Designing a minibinder against a peptidoglycan binding domain

An arginine set among tyrosines, a positive charge in aromatic surroundings, marks this site on a peptidoglycan binding domain-containing protein from Alphaproteobacteria. All structures and binding effects here come from computation rather than measurement.

Target: MQVNAGGNAIKILQRLMQNFGQNLTVDGALGPKTCKIAHELWAQAPDHTVDAYGIARRNYYYQLADRRATSRKYARRRDGGKGGWIRRAEEFISPRFQLTDMEHQQRTASWA

Starting binder: MDEEVDKALNKAYKKFRKKLKKASSSSDDDDDDDDVKIDAMMNLVMYYLRLLASLFGRGRRRRRRRRR

Modelled complex:
Amino acid sequence: MQVNAGGNAIKILQRLMQNFGQNLTVDGALGPKTCKIAHELWAQAPDHTVDAYGIARRNYYYQLADRRATSRKYARRRDGGKGGWIRRAEEFISPRFQLTDMEHQQRTASWA
Amino acid sequence: MDEEVDKALNKAYKKFRKKLKKASSSSDDDDDDDDVKIDAMMNLVMYYLRLLASLFGRGRRRRRRRRR
Repeated sequence: MQVNAGGNAIKILQRLMQNFGQNLTVDGALGPKTCKIAHELWAQAPDHTVDAYGIARRNYYYQLADRRATSRKYARRRDGGKGGWIRRAEEFISPRFQLTDMEHQQRTASWA
Repeated sequence: MDEEVDKALNKAYKKFRKKLKKASSSSDDDDDDDDVKIDAMMNLVMYYLRLLASLFGRGRRRRRRRRR
């Protein structure tokens, strides 16, 4: 699969906006409509919307590593702990929503 | 709401798109390079969203009454 890194980052944002009830196309483009919706949603609940994107980012990384074994080293350390992808995503997530070490280990248990 | 917030976000967005385009045209086909790019792009988006949250929080509640 050809990875469009910028487009995927924007698609995650757009899908999150749809989950918040916004009507927009998930096209991976940070256009005027996506910017307007971001301004409106983040103005209403700035801390919660930042948490939501961080969680969606974390889930994307796990899903990518599920299908791309060469990506797993970025999500899981050799000792089984959280890789850099997960730690950086969780820097923006409130501690109560961060995964426990057990949850992370269970999430990655099927990875060779 | 705050026109200066919108201008700052637009400026940061334009810089972000320019960085994305430059990185895409200069990269090779290495899968590890794509994985580094994904994380870098996610950080840029999160930076924009954190900036947005900070500016709206500050701009929306600028007036404060100190409790005594």

The 68-residue binder lays its second helix along a mostly helical site, with the first helix touching alongside. Each variant is made from the running best and compared with it. Mutations always refer to the binder.

We begin with M46A and L55I, which together are predicted to be beneficial. In helix 2, Met46 touches the target's Tyr53 and Phe92, while Ala46 keeps only Phe92. Position 55 has no lasting contact either way. Elsewhere the binder gains contacts with target Cys35 and Leu30 and a backbone hydrogen bond to target Trp42, but loses a salt bridge to target Lys73. A smaller side chain may let the helix settle, though neither mutation is tested alone. Both are carried forward.

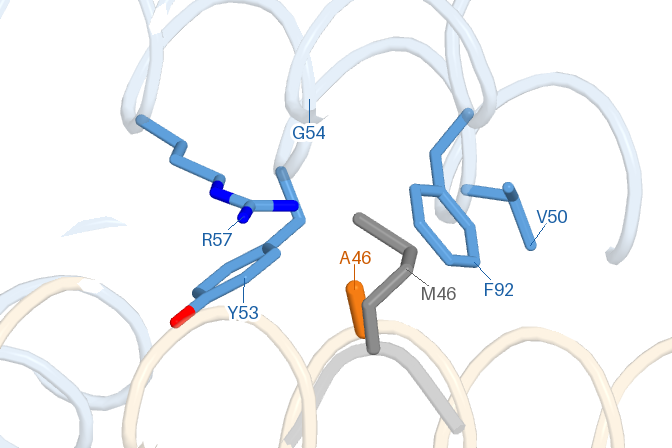
M46A near target Tyr53 and Phe92, with the old side chain gray, the new one orange and target residues blue. Throughout, dashed lines are the polar contacts of just the one model drawn; the discussion ignores those that don't recur across predictions.

With R17E and A46L, predicted binding is much weaker. The model cannot place this variant reliably, so its contacts are unknown. Leucine may crowd target Phe92, but the charge reversal at helix 1's Arg17, which grazes target Leu30, could also matter.

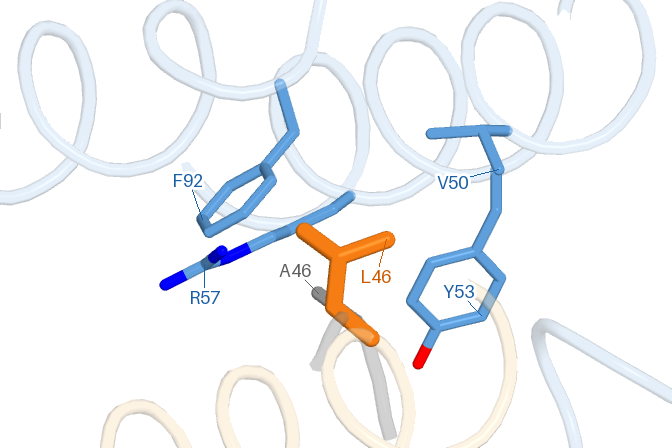
A46L beside target Val50, Tyr53 and Phe92.

The pair D35I and M42E ranks far worse, again with an uncertain pose. In helix 2, Asp35 forms a salt bridge to target Arg68, and Met42 nestles among target Ala9, Ile12, Arg57, Tyr60 and Tyr61. Isoleucine cannot form that bridge, and glutamate would bring charge into a largely nonpolar pocket. Either could be costly.

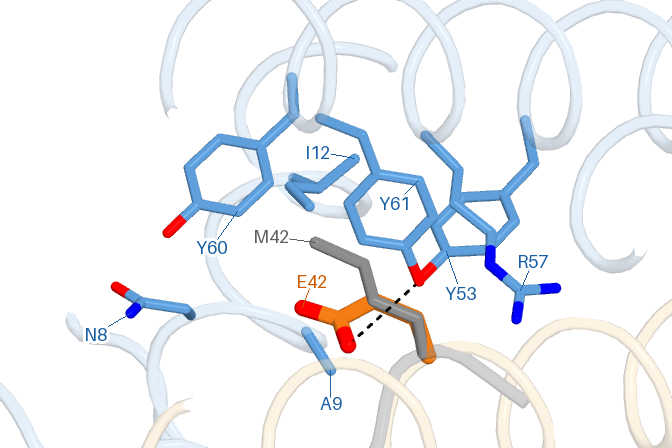
M42E among target Ala9, Ile12, Arg57, Tyr60 and Tyr61.

D31R with V36M is predicted to be neutral. Arg31 gives up the aspartate's faint contact with target Arg68, and Met36, like valine, only brushes target Tyr74. Both positions seem peripheral, and the running best stays.

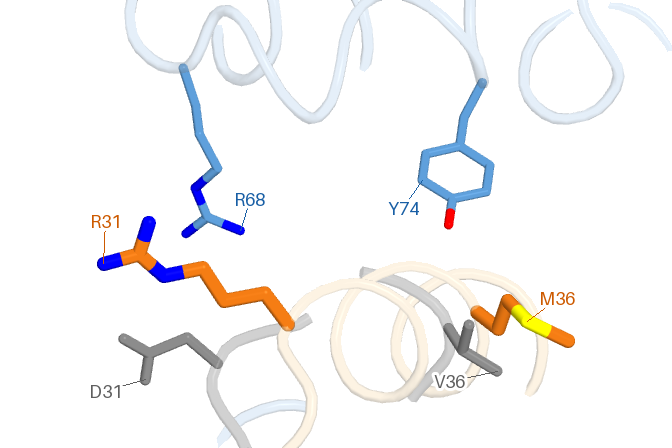
D31R and V36M near target Arg68 and Tyr74.

Predicted affinity falls with F16Y and R50H, and no dependable pose emerges. Phe16 in helix 1 rests against target Leu30, while Arg50 in helix 2 touches target Phe92 and hydrogen-bonds to the backbone of target Glu91. Histidine may be too short for that bond, or tyrosine's hydroxyl may fit poorly.

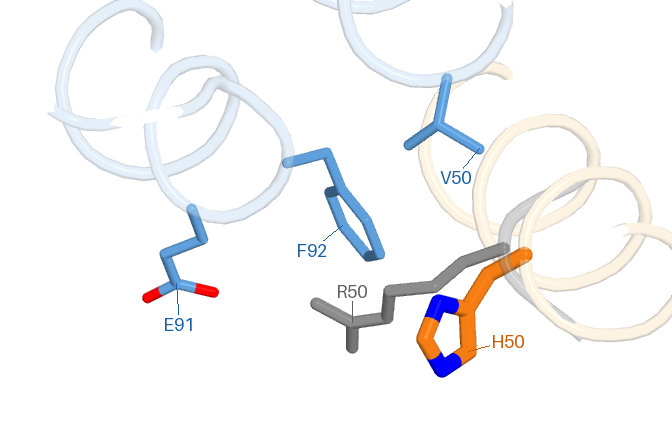
R50H near target Val50, Glu91 and Phe92.

A variant carrying Y13M and D39E is less likely to bind, by the model. Met13 in helix 1 preserves the tyrosine's contacts with target Leu30 and Cys35. In helix 2, Asp39 bridges target Arg57 and Arg88 and hydrogen-bonds to target Tyr61, whereas Glu39 keeps only the Arg88 bridge among these polar links. The extra methylene probably misplaces the charge, although Y13M may contribute.

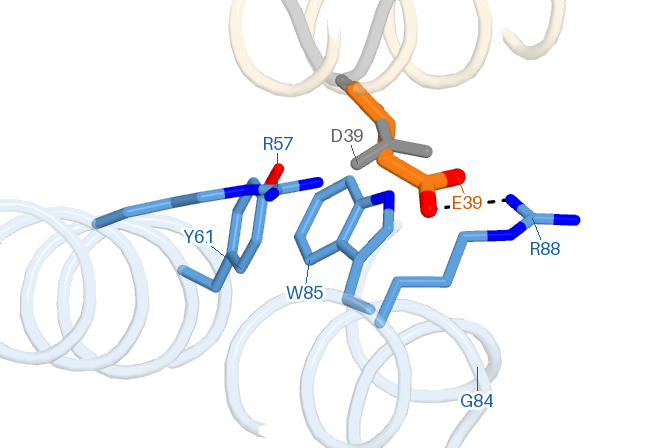
D39E beside target Arg57, Tyr61, Trp85 and Arg88.

F56A alone ranks about the same. Phe56, late in helix 2, covers target His39, Trp42 and Ala43, while alanine reaches only Ala43. The backbone hydrogen bond to target Trp42 also disappears. A visible contact can evidently contribute little.

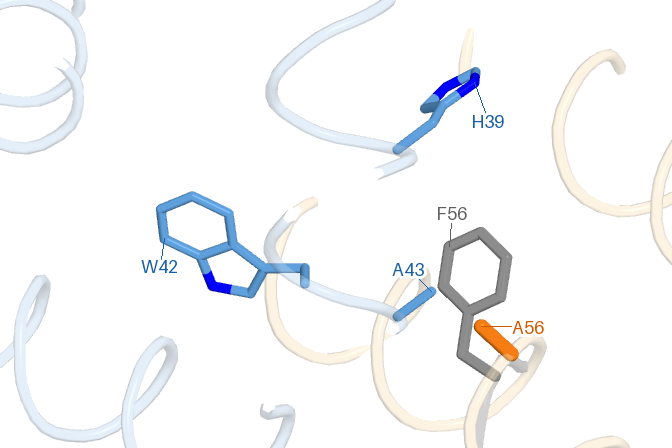
F56A near target His39, Trp42 and Ala43.

Combining D31W and A46Y is predicted to be strongly deleterious, and the binder's placement becomes uncertain. Position 31 has little contact with the target and has tolerated arginine, so the likelier cause is a bulky ring where Ala46 meets target Phe92. That reading agrees with the A46L variant.

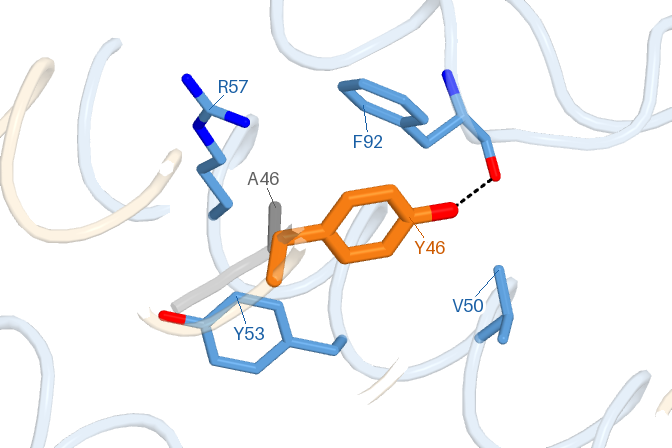
A46Y beside target Tyr53 and Phe92.

For D31R with L49W, predicted affinity falls sharply, with no trustworthy pose. Leu49 in helix 2 fits between target Leu13, Trp42 and Tyr53. Since D31R appeared in a neutral variant, the natural inference is that tryptophan overfills this hydrophobic pocket.

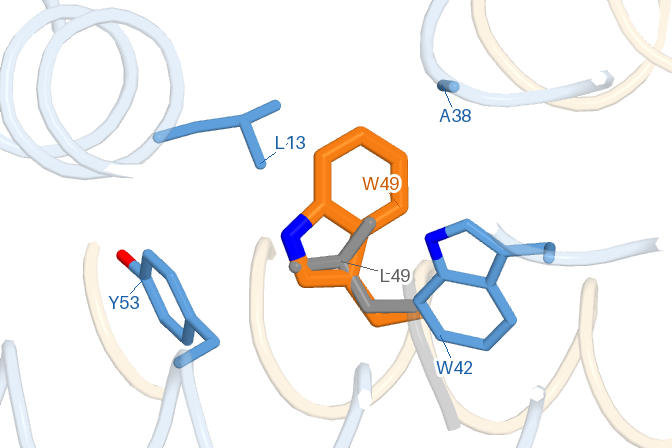
L49W among target Leu13, Ala38, Trp42 and Tyr53.

F56Y leaves predicted binding essentially unchanged. Tyrosine keeps target Ala43 but loses His39 and Trp42, and small gains and losses appear elsewhere. With alanine also tolerated, position 56 looks permissive. Phenylalanine stays.

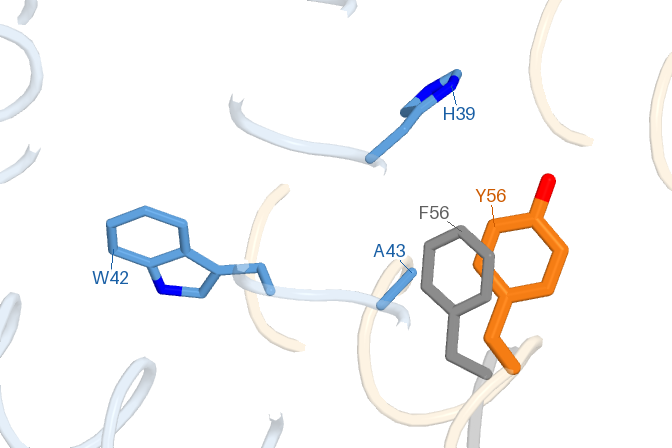
F56Y near target His39, Trp42 and Ala43.

With G57R, predicted binding is stronger. Gly57, toward the end of helix 2, has no stable contact, whereas arginine forms a salt bridge with target Asp47. As the only mutation, it earns the credit, probably by pairing with that acid. It joins the running best.

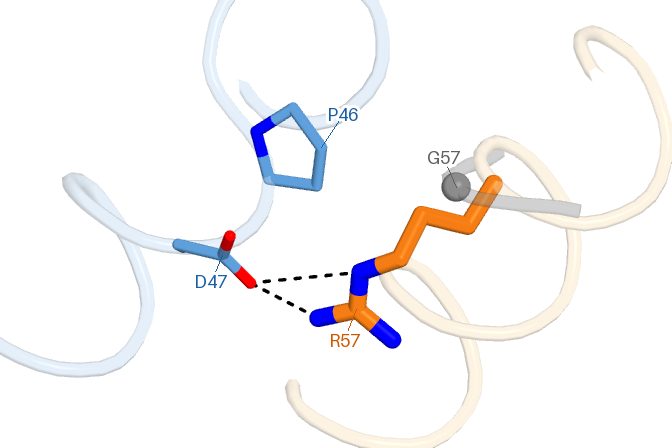
G57R beside target Pro46 and Asp47.

The variant with I38M and R57F ranks worse. In helix 2, Met38 trades isoleucine's contact with target Ala5 for target Tyr60, Tyr61, Leu64 and Trp85. Phe57 lies against target Pro46 and Asp47 but cannot form the salt bridge, and binder Arg60 loses a hydrogen bond to the backbone of target Gln44. The new nonpolar contacts apparently fail to repay the polar losses.

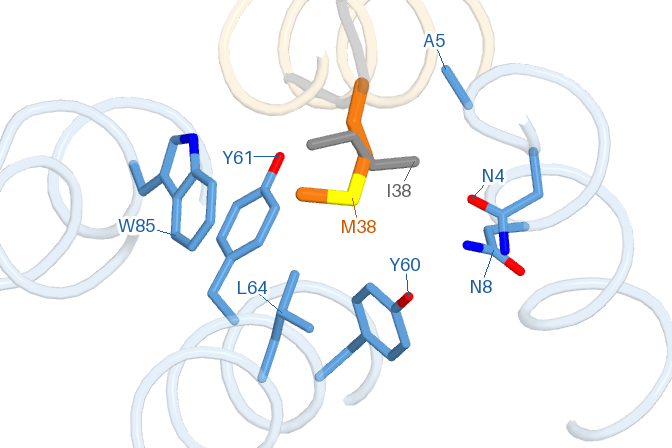
I38M near target Ala5, Tyr60, Tyr61, Leu64 and Trp85.

On its own, D35F is predicted to be deleterious. Asp35 pairs with target Arg68 and hydrogen-bonds to target Ser71 and Trp85. Phenylalanine touches the same neighbors but makes none of those bonds. Despite the nearby aromatic rings, this spot seems to prefer a small, charged hydrogen-bond acceptor.

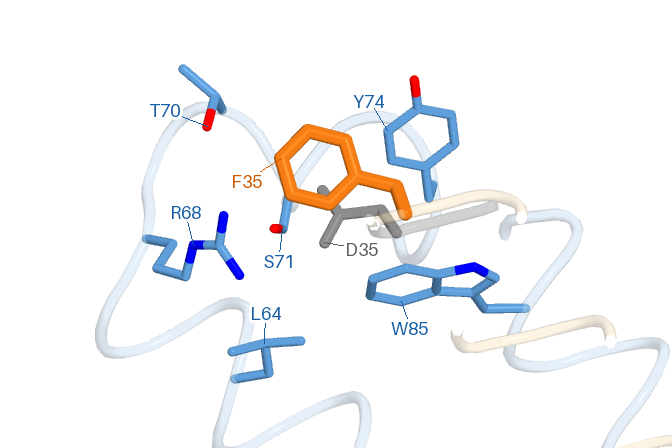
D35F among target Arg68, Ser71, Tyr74 and Trp85.

L9T together with R60V gives weaker predicted binding. In helix 1, Thr9 only skims target His39, which leucine contacts more fully. Valine, far shorter than binder Arg60, loses its hydrogen bonds to the backbone of target Ala43 and Gln44. Either loss could explain the result.

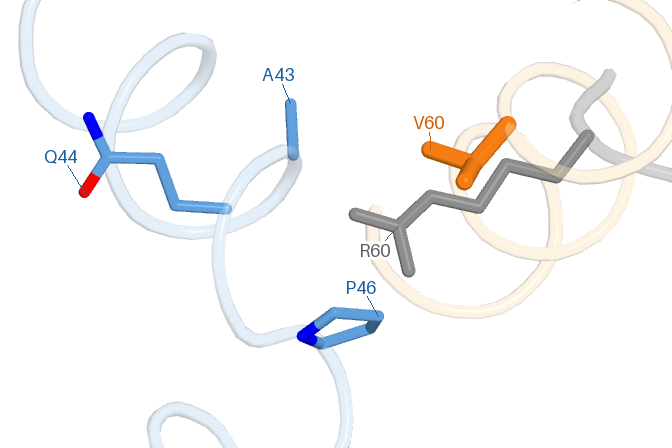
R60V near target Ala43, Gln44 and Pro46.

Next come D35Y and I38V, which make the binder less likely to bind, by the model. Tyr35 touches target Tyr74 and Trp85 without the aspartate's polar bonds, echoing D35F. Val38 loses target Ala5 and only grazes target Tyr60 and Tyr61. Binder Tyr13 also loses its hydrogen bond to the backbone of target Leu30.

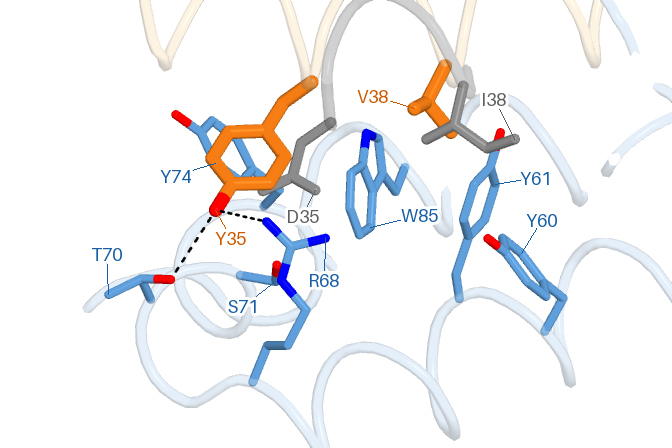
D35Y and I38V near target Tyr60, Tyr61, Arg68, Tyr74 and Trp85.

Predicted affinity rises with L20F and M42L. In helix 1, Leu20 has no persistent contact in the running best, while Phe20 reaches target Gly6 and Ile10. Glycine, lacking a side chain, leaves room for a ring. Leu42 keeps methionine's pocket contacts with a less flexible side chain, and binder Asn43 makes added contact with target Arg57. Either mutation could be responsible, and both are kept.

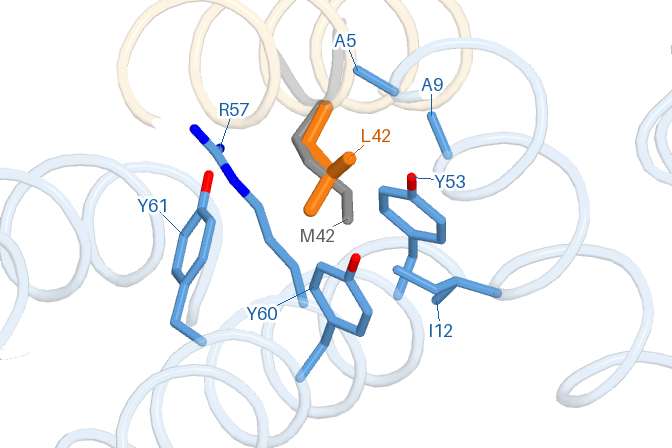
M42L among target Ala9, Ile12, Arg57, Tyr60 and Tyr61.

The single mutation D34E is predicted to be neutral. Asp34, early in helix 2, brushes target Met1 and Arg68. Glutamate brushes Arg68 and the target's Gln2 through Ala5, but gains no firm interaction, and it is not kept.

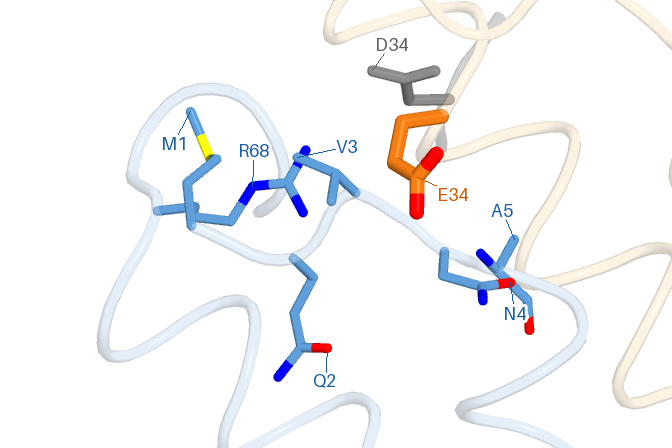
D34E near target Met1 through Ala5 and Arg68.

The combination of L9M and R60H ranks worse. Met9 still touches target His39, but His60 loses the arginine's hydrogen bonds to the backbone of target Ala43 and Gln44, along with its contact with target Pro46. Other contacts shift too. As with R60V, lost reach is a plausible cause, though both variants also alter position 9.

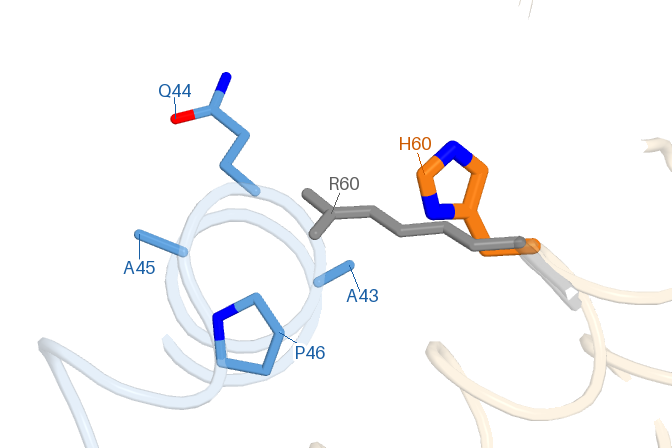
R60H near target Ala43, Gln44 and Pro46.

The overall best design carries L20F, M42L, M46A, L55I and G57R. It ranks far better than the start, and its predicted interface is confident.

Final binder: MDEEVDKALNKAYKKFRKKFKKASSSSDDDDDDDDVKIDAMLNLVAYYLRLLASIFRRGRRRRRRRRR

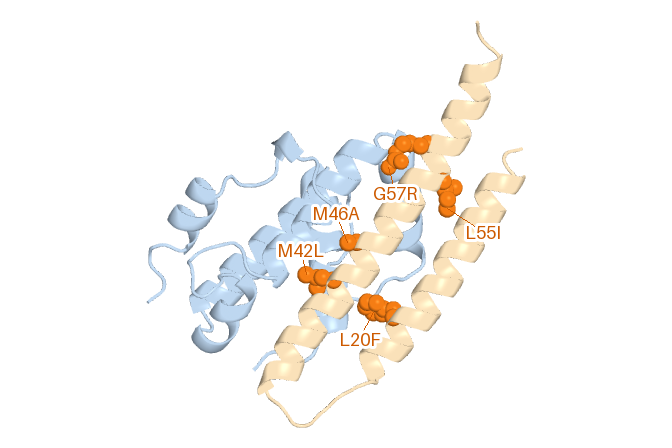
The final complex, with the target pale blue, the binder pale orange and side chains that differ from the start shown as orange spheres.

For this target, the predictions favor a hydrophobic helical face with well-placed charges. Binder Leu42 and Leu49 fill the pockets by target Ile12 and Trp42, and position 46 appears to need a small side chain beside target Phe92. Helix 1 adds aromatic contacts: Tyr13 and Phe16 against target Leu30, and Phe20 against target Gly6 and Ile10.

The predictions also favor aspartate at binder position 35, facing target Arg68, and at 39, between target Arg57 and Arg88. Farther along, arginine suits binder position 57, opposite target Asp47, and probably positions 50 and 60, where it reaches target backbone. The clearest single-mutation evidence is for Asp35 and Arg57 of the binder, while positions 31, 34, 36 and 56 look tolerant. The models argue against bulk at 46 or 49, charge at 42, a longer acid at 39, and trading a salt bridge for nonpolar contact.